# Side-chain variants of a minibinder against an Arc family DNA-binding protein

## The starting design

The starting design was a 78-residue minibinder modelled against an Arc family DNA-binding protein.

Target sequence: MPEKTEAQKRAQKAYMEKFARVELRMTQEKRNAVQAHAEAHSESVNGFINRAIEETMERDNAAPGASEGQTEGK

Starting binder: SDPGMNVVVDPEPDPDGYSRLSLEFPKDAPASPERLRIYRAALSEMRRLARLAGEGTEVRPSPAFWRLLAAAERAERQ

Co-folded model of the target and the binder:
């Protein structure tokens, strides 16, 4: 594990303070499930999330009516 | 392509067995209808991902994120 310098710690703290965050906290098992889901689409988790967000925005722009179906799917 | 949102994924889980996936938004970005859509889409998709992941998964927007969202909503009402 690379050792962080004081300069690196200061820079990281300043970077984090510049951003607002939405954090998704999950167990390792659930993290692996998300990874597998992204791989089913031949994407990294990063790529999958970016694409999903872009598609949601484009769908909202292109079609009237809510694409935000309920989070209920139970 | 424009840096209005970053996705940060921890490569390894914490020793306590939790992993974190975060979306980051510049705190000082000016409010606009486009940014409002980004914040709403991001929140909506994180909630859908949490539903996909199941029990024990939570979405935790920071207080700063809630302020960005509220400011963008206020600006759109103007």
């Amino acid at each position: 594990m690379p050792e962080k310098t004081e300069a690196q710690k200061r820079a990281q703290k300043a970077y984090m303070e510049k951003f607002a965050r939405v954090e998704l906290r999950m167990t390792q098992e659930k993290r692996n499930a998300v990874q597998a889901h992204a791989e089913a689409h031949s994407e990294s988790v990063n790529g999958f999330i970016n694409r999903a967000i872009e598609e949601t925005m484009e769908r909202d722009n292109a079609a009237p009516g809510a694409s935000e179906g309920q989070t209920e799917g139970k | 392509s424009d840096p209005g949102m970053n996705v940060v994924v921890d490569p390894e889980p914490d020793p306590d067995g939790y992993s974190r996936l975060s979306l980051e938004f510049p705190k000082d970005a000016p409010a606009s209808p486009e940014r409002l859509r980004i914040y709403r889409a991001a929140l909506s998709e994180m909630r859908r991902l949490a539903r996909l992941a199941g029990e024990g998964t939570e979405v935790r927007p920071s207080p700063a994120f809630w302020r960005l969202l509220a400011a963008a909503e206020r600006a759109e009402r103007q």

All structures and effects came from computed predictions and their comparison, not from measurement.

The binder held the target's strand, F19 to M26, between its own second and third strands through backbone hydrogen bonds. Its first helix ran across the target's helical surface at I49, I53, T56 and M57 and reached target K30, while its second helix covered target A20 and V22. The binder's N-terminal segment lay along target V45, N46, I49 and I53.

Each mutant was built on, and compared with, the parent sequence, meaning the best design up to that point.

## The first helix and its surroundings

Swapping in E45K/E55Y/S62R gave a weaker predicted binder. In the first helix, E45 had hydrogen-bonded to target T56 and rested against target A52 and I53; lysine shifted toward target M57 and formed a salt bridge with target D60. In the loops, Y55 only grazed target K30, and R62 kept its backbone bond to target R21 while reaching target E23. Binder R37 and I38 lost their contacts, so the helix may have been disturbed, although no single edit could be blamed.

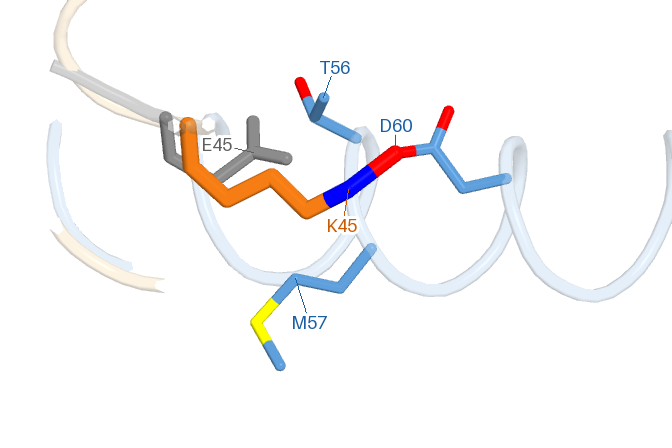
E45K beside target T56, M57 and D60, with the old side chain overlaid in gray, the new one in orange and target residues in blue. Dashes in these pictures mark polar contacts in a single prediction; the text goes by what most predictions agree on, which may be fewer bonds.

For A53L, the predicted outcome was a gain of affinity. Alanine, late in the first helix, had contacted only target K30. Leucine preserved that contact and its backbone hydrogen bond while extending to target V34, probably covering hydrophobic surface beyond a methyl group's reach. This mutant became the parent sequence.

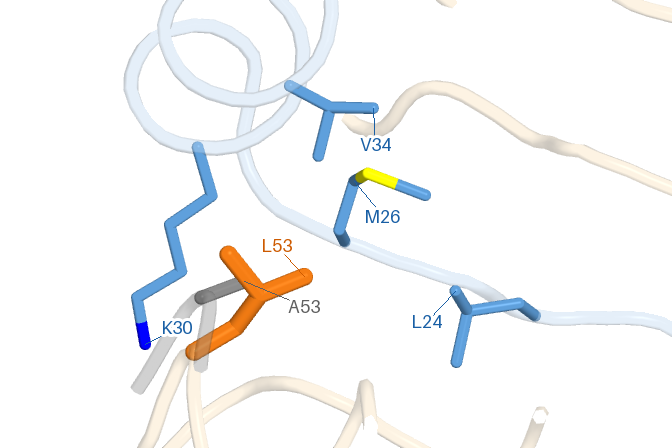
A53L among target L24, M26, K30 and V34.

With E45S, the modelled association seemed to hold. Serine gave up the contact with target A52 and a salt bridge to target R59, but still touched target I53 and hydrogen-bonded to target T56. The charge therefore appeared dispensable, though the edit was not retained.

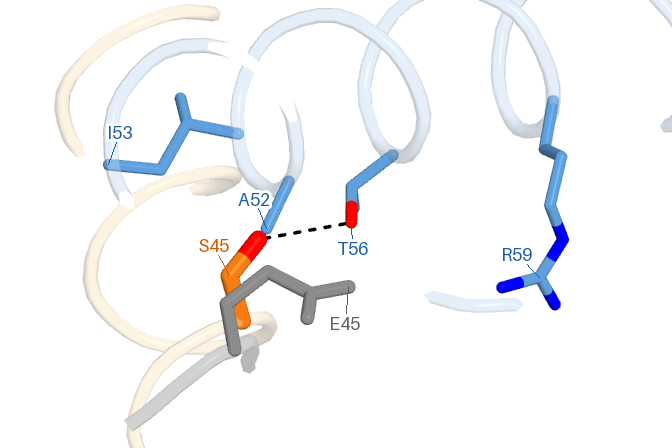
E45S facing target A52, I53, T56 and R59.

With P13Q/P26L/A42M in place, the binder was predicted to underperform the parent sequence. Loop residue Q13 replaced packing against target Q28 with a hydrogen bond, and L26 in the second strand met target F19 as proline had. M42 pressed more closely on target I53, while its helical neighbour M46 lost target V22 and I49. Crowding by methionine or the flexibility from removing two prolines may have been responsible.

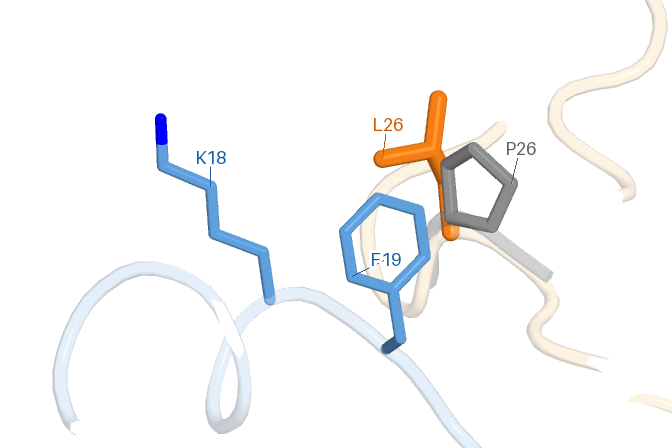
P26L next to target K18 and F19.

## The second strand and the N-terminus

According to the model, Y18T/R20Y/L21I likely had no effect on binding. T18 kept little of the tyrosine's contact with target R25 to T27, Y20 exchanged a salt bridge to target E23 for packing against target R25, and I21 turned from target I49 to M26. The strand's backbone pairing survived, which may explain the tolerance. The parent sequence stayed unchanged.

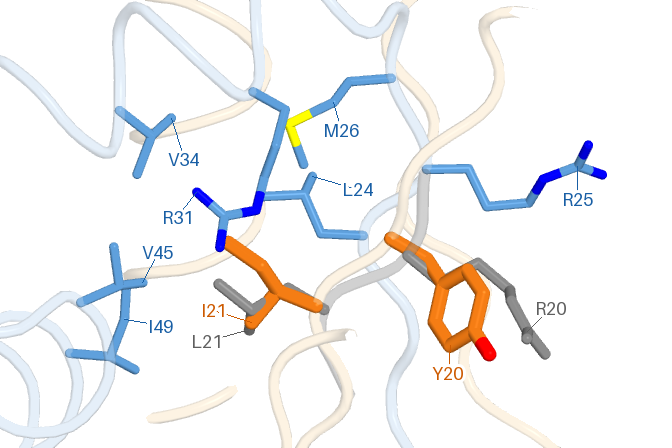
L21I and R20Y with target L24, R25, M26 and I49.

Introducing D2L/I38L produced a stronger predicted binder. D2 had made no lasting contact, whereas L2 lay against target I53, E54 and M57. In the first helix, L38 met target M57 just as isoleucine had. Added hydrophobic cover from the N-terminus was the more evident explanation, but the edits were not separated, and both were carried forward.

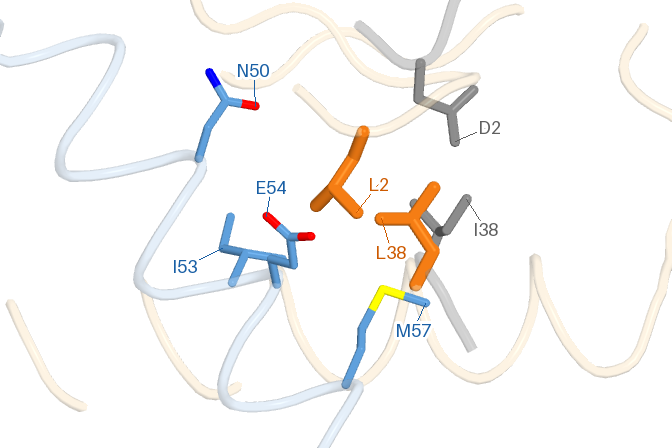
D2L and I38L against target N50, I53, E54 and M57.

The prediction for L23F/G56P/S62D was a large loss of affinity. L23 in the second strand had sat between target V22 and I53; phenylalanine kept the backbone bond but packed against target I49 and I53. In the loops, P56 settled against target T27 and D62 added target A20. Binder L2 also lost target M57. The ring may have been too bulky for the space between the target's strand and helix, although the loop edits could have contributed.

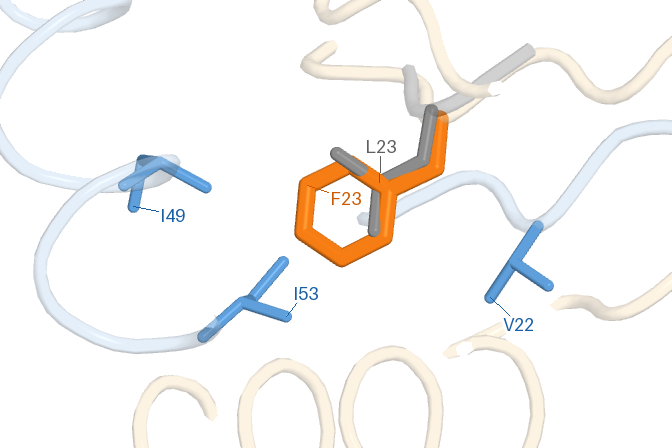
L23F among target V22, I49 and I53.

With L21I alone, the computed association appeared unchanged, and the parent sequence stood. The side chain again moved from target I49 to M26 while the backbone stayed bonded to target L24, apparently trading one hydrophobic contact for an equivalent one.

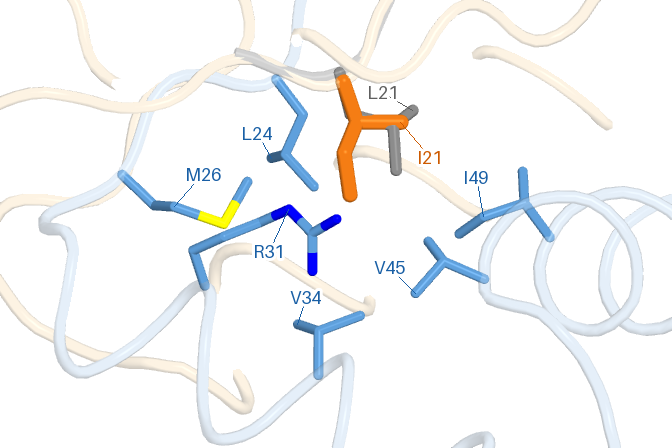
L21I near target L24, M26, V45 and I49.

Carrying F25T, the binder was expected to fall far short of the parent sequence. Threonine maintained the second strand's backbone bond to target A20 but no longer packed against that residue. Binder L2, M5 and L23 also lost contacts, suggesting that the large ring supported the surrounding hydrophobic cluster.

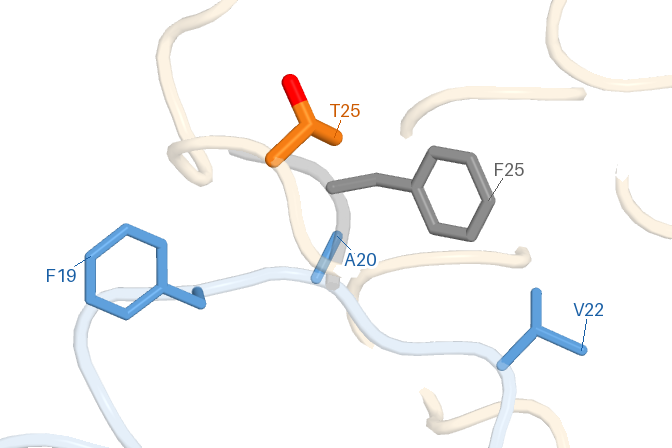
F25T beside target F19, A20 and V22.

The model indicated that L23F/L53A likely diminished binding greatly. F23 again exchanged packing against target V22 for I49, and A53 lost both target V34 and the backbone bond to target K30. Reversing a favourable edit presumably explained part of the decline, but a further large loss involving F23 strengthened the suspicion that it fitted poorly.

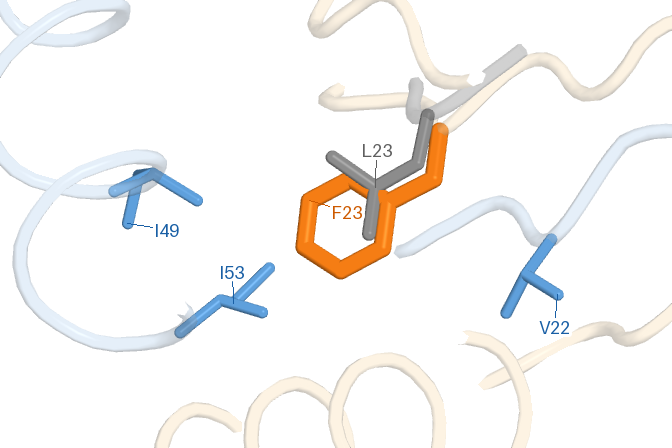
L23F with target V22, I49 and I53.

## Along the helical face and the paired strands

Swapping in E45V/E58D left predicted binding level with the parent sequence, which was kept. V45 lost the polar links to target T56 and R59 but still covered target A52 and I53, a surface suited to a small hydrophobic group. In the third strand, position 58 bonded to target R25 through its backbone, which aspartate did equally well.

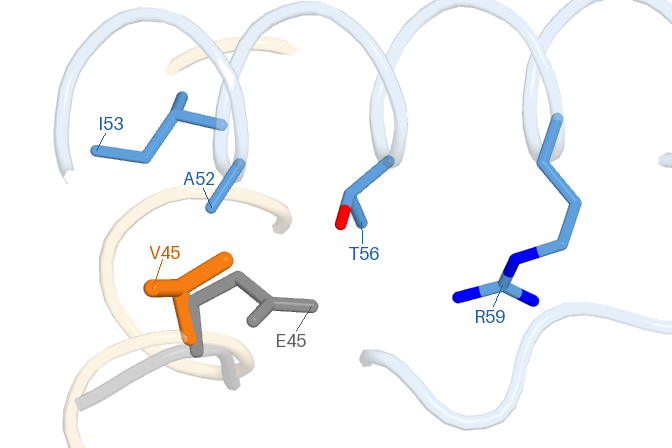
E45V opposite target A52, I53, T56 and R59.

For N6R/L21I/S22F, no change in affinity was predicted. Positions 6 and 22, in the first and second strands, had scarcely reached the target. R6 now hydrogen-bonded to target Y15, F22 lay over target R21 and E23, and I21 shifted to target M26. Contacts lost by binder M46 and S62 may have offset these additions, and the mutant was set aside.

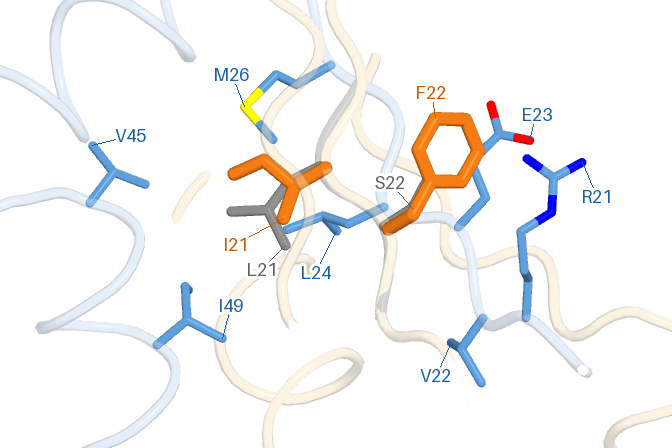
L21I and S22F along target R21, E23, L24 and M26.

With D10P/L21I/S44E, the modelled association seemed to improve, and all three edits entered the parent sequence. Neither D10 nor S44 had held a steady contact. P10 brushed target R31, I21 met target M26 and V45, and E44 in the first helix leaned on target T56 despite the nearby negative charge of target D60. Since L21I alone had been neutral, loop stiffening by proline or a joint effect was plausible, but the contacts did not settle the cause.

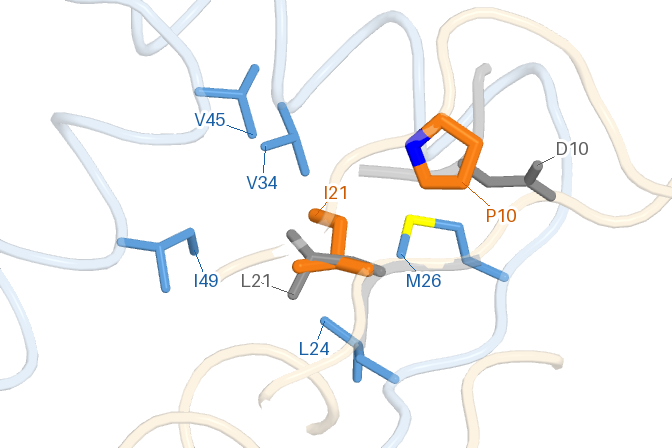
L21I and D10P, shown with target L24, M26, V45 and I49.

With T57W in place, the binder appeared in the prediction to trail the parent sequence. This loop threonine had touched target L24, and tryptophan additionally reached target M26 and V34. However, binder L49 lost target L24 and binder M46 lost target V22, so the indole probably gained its contacts by displacing existing packing.

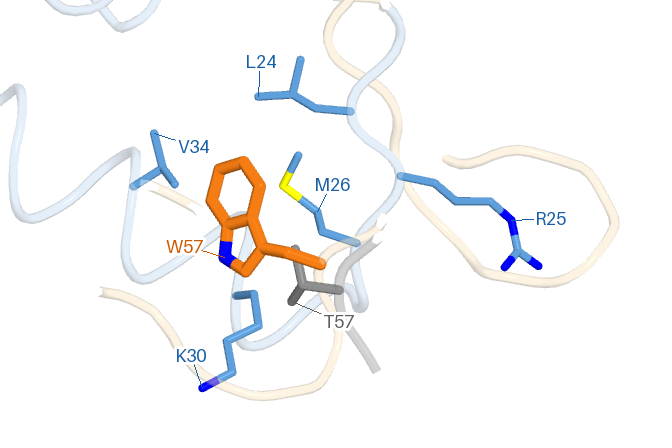
T57W against target L24, M26 and V34.

Judging by the model, E44S/E55D/P61I likely left binding unaltered, and it was not adopted. S44 lost target T56 but escaped the like charge of target D60. Loop residue D55 preserved the backbone bond to target K30, and I61 in the third strand fitted more closely against target V22. Glutamate at 44 thus seemed inessential, at least alongside these edits.

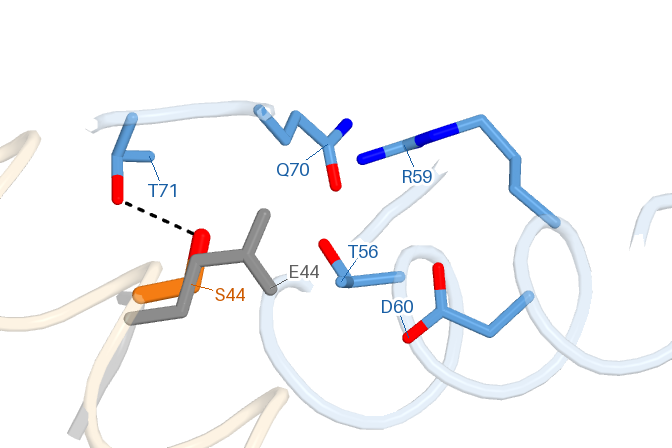
E44S near target T56, R59 and D60.

Introducing S22T/E45V yielded a design predicted to bind much like the parent sequence, which remained in place. T22 made a contact with target R21, and V45 replaced the hydrogen bond to target T56 with packing while still covering target A52 and I53. Position 45 again appeared not to need a polar group.

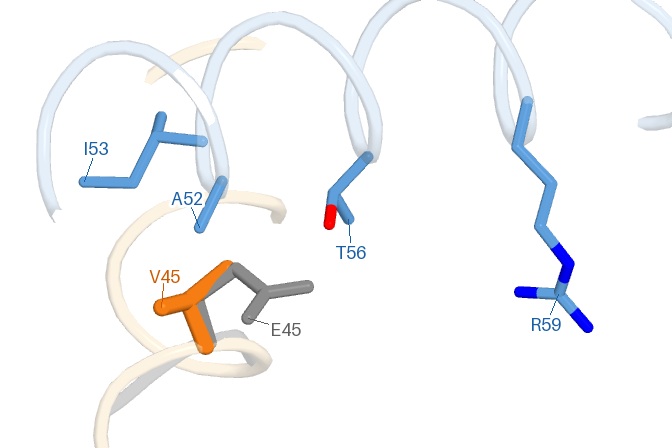
E45V beside target A52, I53, T56 and R59.

The predicted result of A41M was a loss of affinity. Alanine in the first helix had fitted against target T56 and M57, and methionine extended to target D60. Binder R37 moved from target N61 to M57 and D60, binder E44 lost target T56, and binder L2 lost its backbone bond to target N50. A small residue here probably let the two helices sit close together.

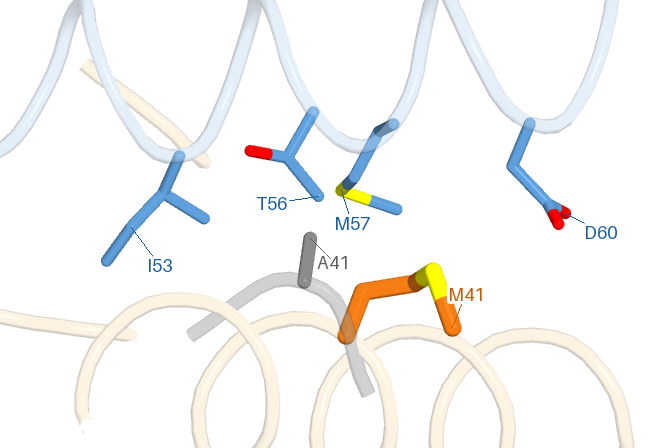
A41M facing target I53, T56, M57 and D60.

With R60N, the computed association seemed to hold steady. Asparagine preserved the third strand's backbone bond to target E23 and added another hydrogen bond to it. Relief of the repulsion from target R25 may have been balanced by lost packing there and by the loss of binder D16's salt bridge to the same arginine. The edit was not carried forward.

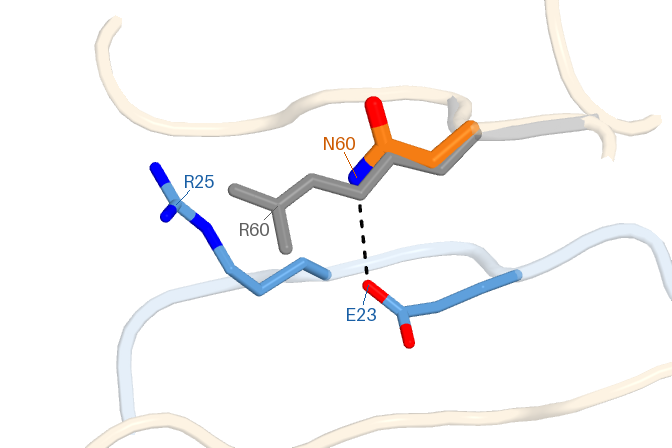
R60N with target E23 and R25.

## The interface as a whole

The best design carried D2L/D10P/L21I/I38L/S44E/A53L. It was predicted to bind far better than the starting design, with a confidently modelled interface.

Final binder: SLPGMNVVVPPEPDPDGYSRISLEFPKDAPASPERLRLYRAALEEMRRLARLLGEGTEVRPSPAFWRLLAAAERAERQ

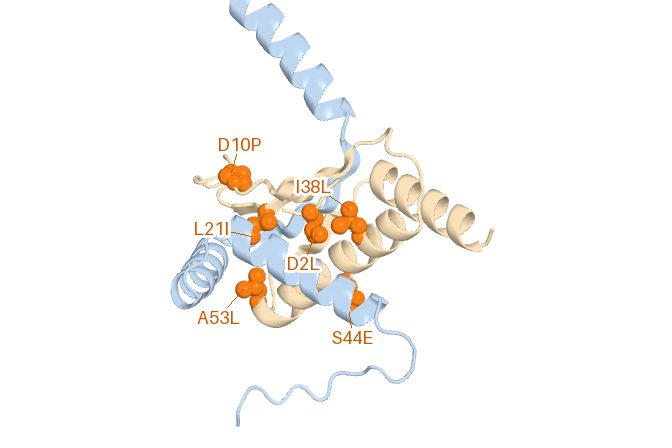
The final complex, with the target in pale blue, the binder in pale orange and side chains that differ from the start as orange spheres.

The predictions favoured a binder that paired its backbone with both edges of the target's strand and covered the adjoining helices with closely fitting hydrophobic groups. The clearest preferences on the binder were a large ring at 25, leucine at 53 to reach target V34, and a small residue at 41 against target T56 and M57. Combined edits also supported leucine at 23, between target V22 and I53, and the leucine pair at 2 and 38 around target M57. Binder position 21 accepted leucine or isoleucine, and position 45 accepted glutamate, serine or valine.

The predictions disfavoured shrinking binder F25 to threonine and adding bulk at 41, 57 and probably 23, while lysine at 45 remained suspect. Extra contacts or salt bridges generally brought no predicted benefit when neighbouring hydrophobic packing was lost in exchange.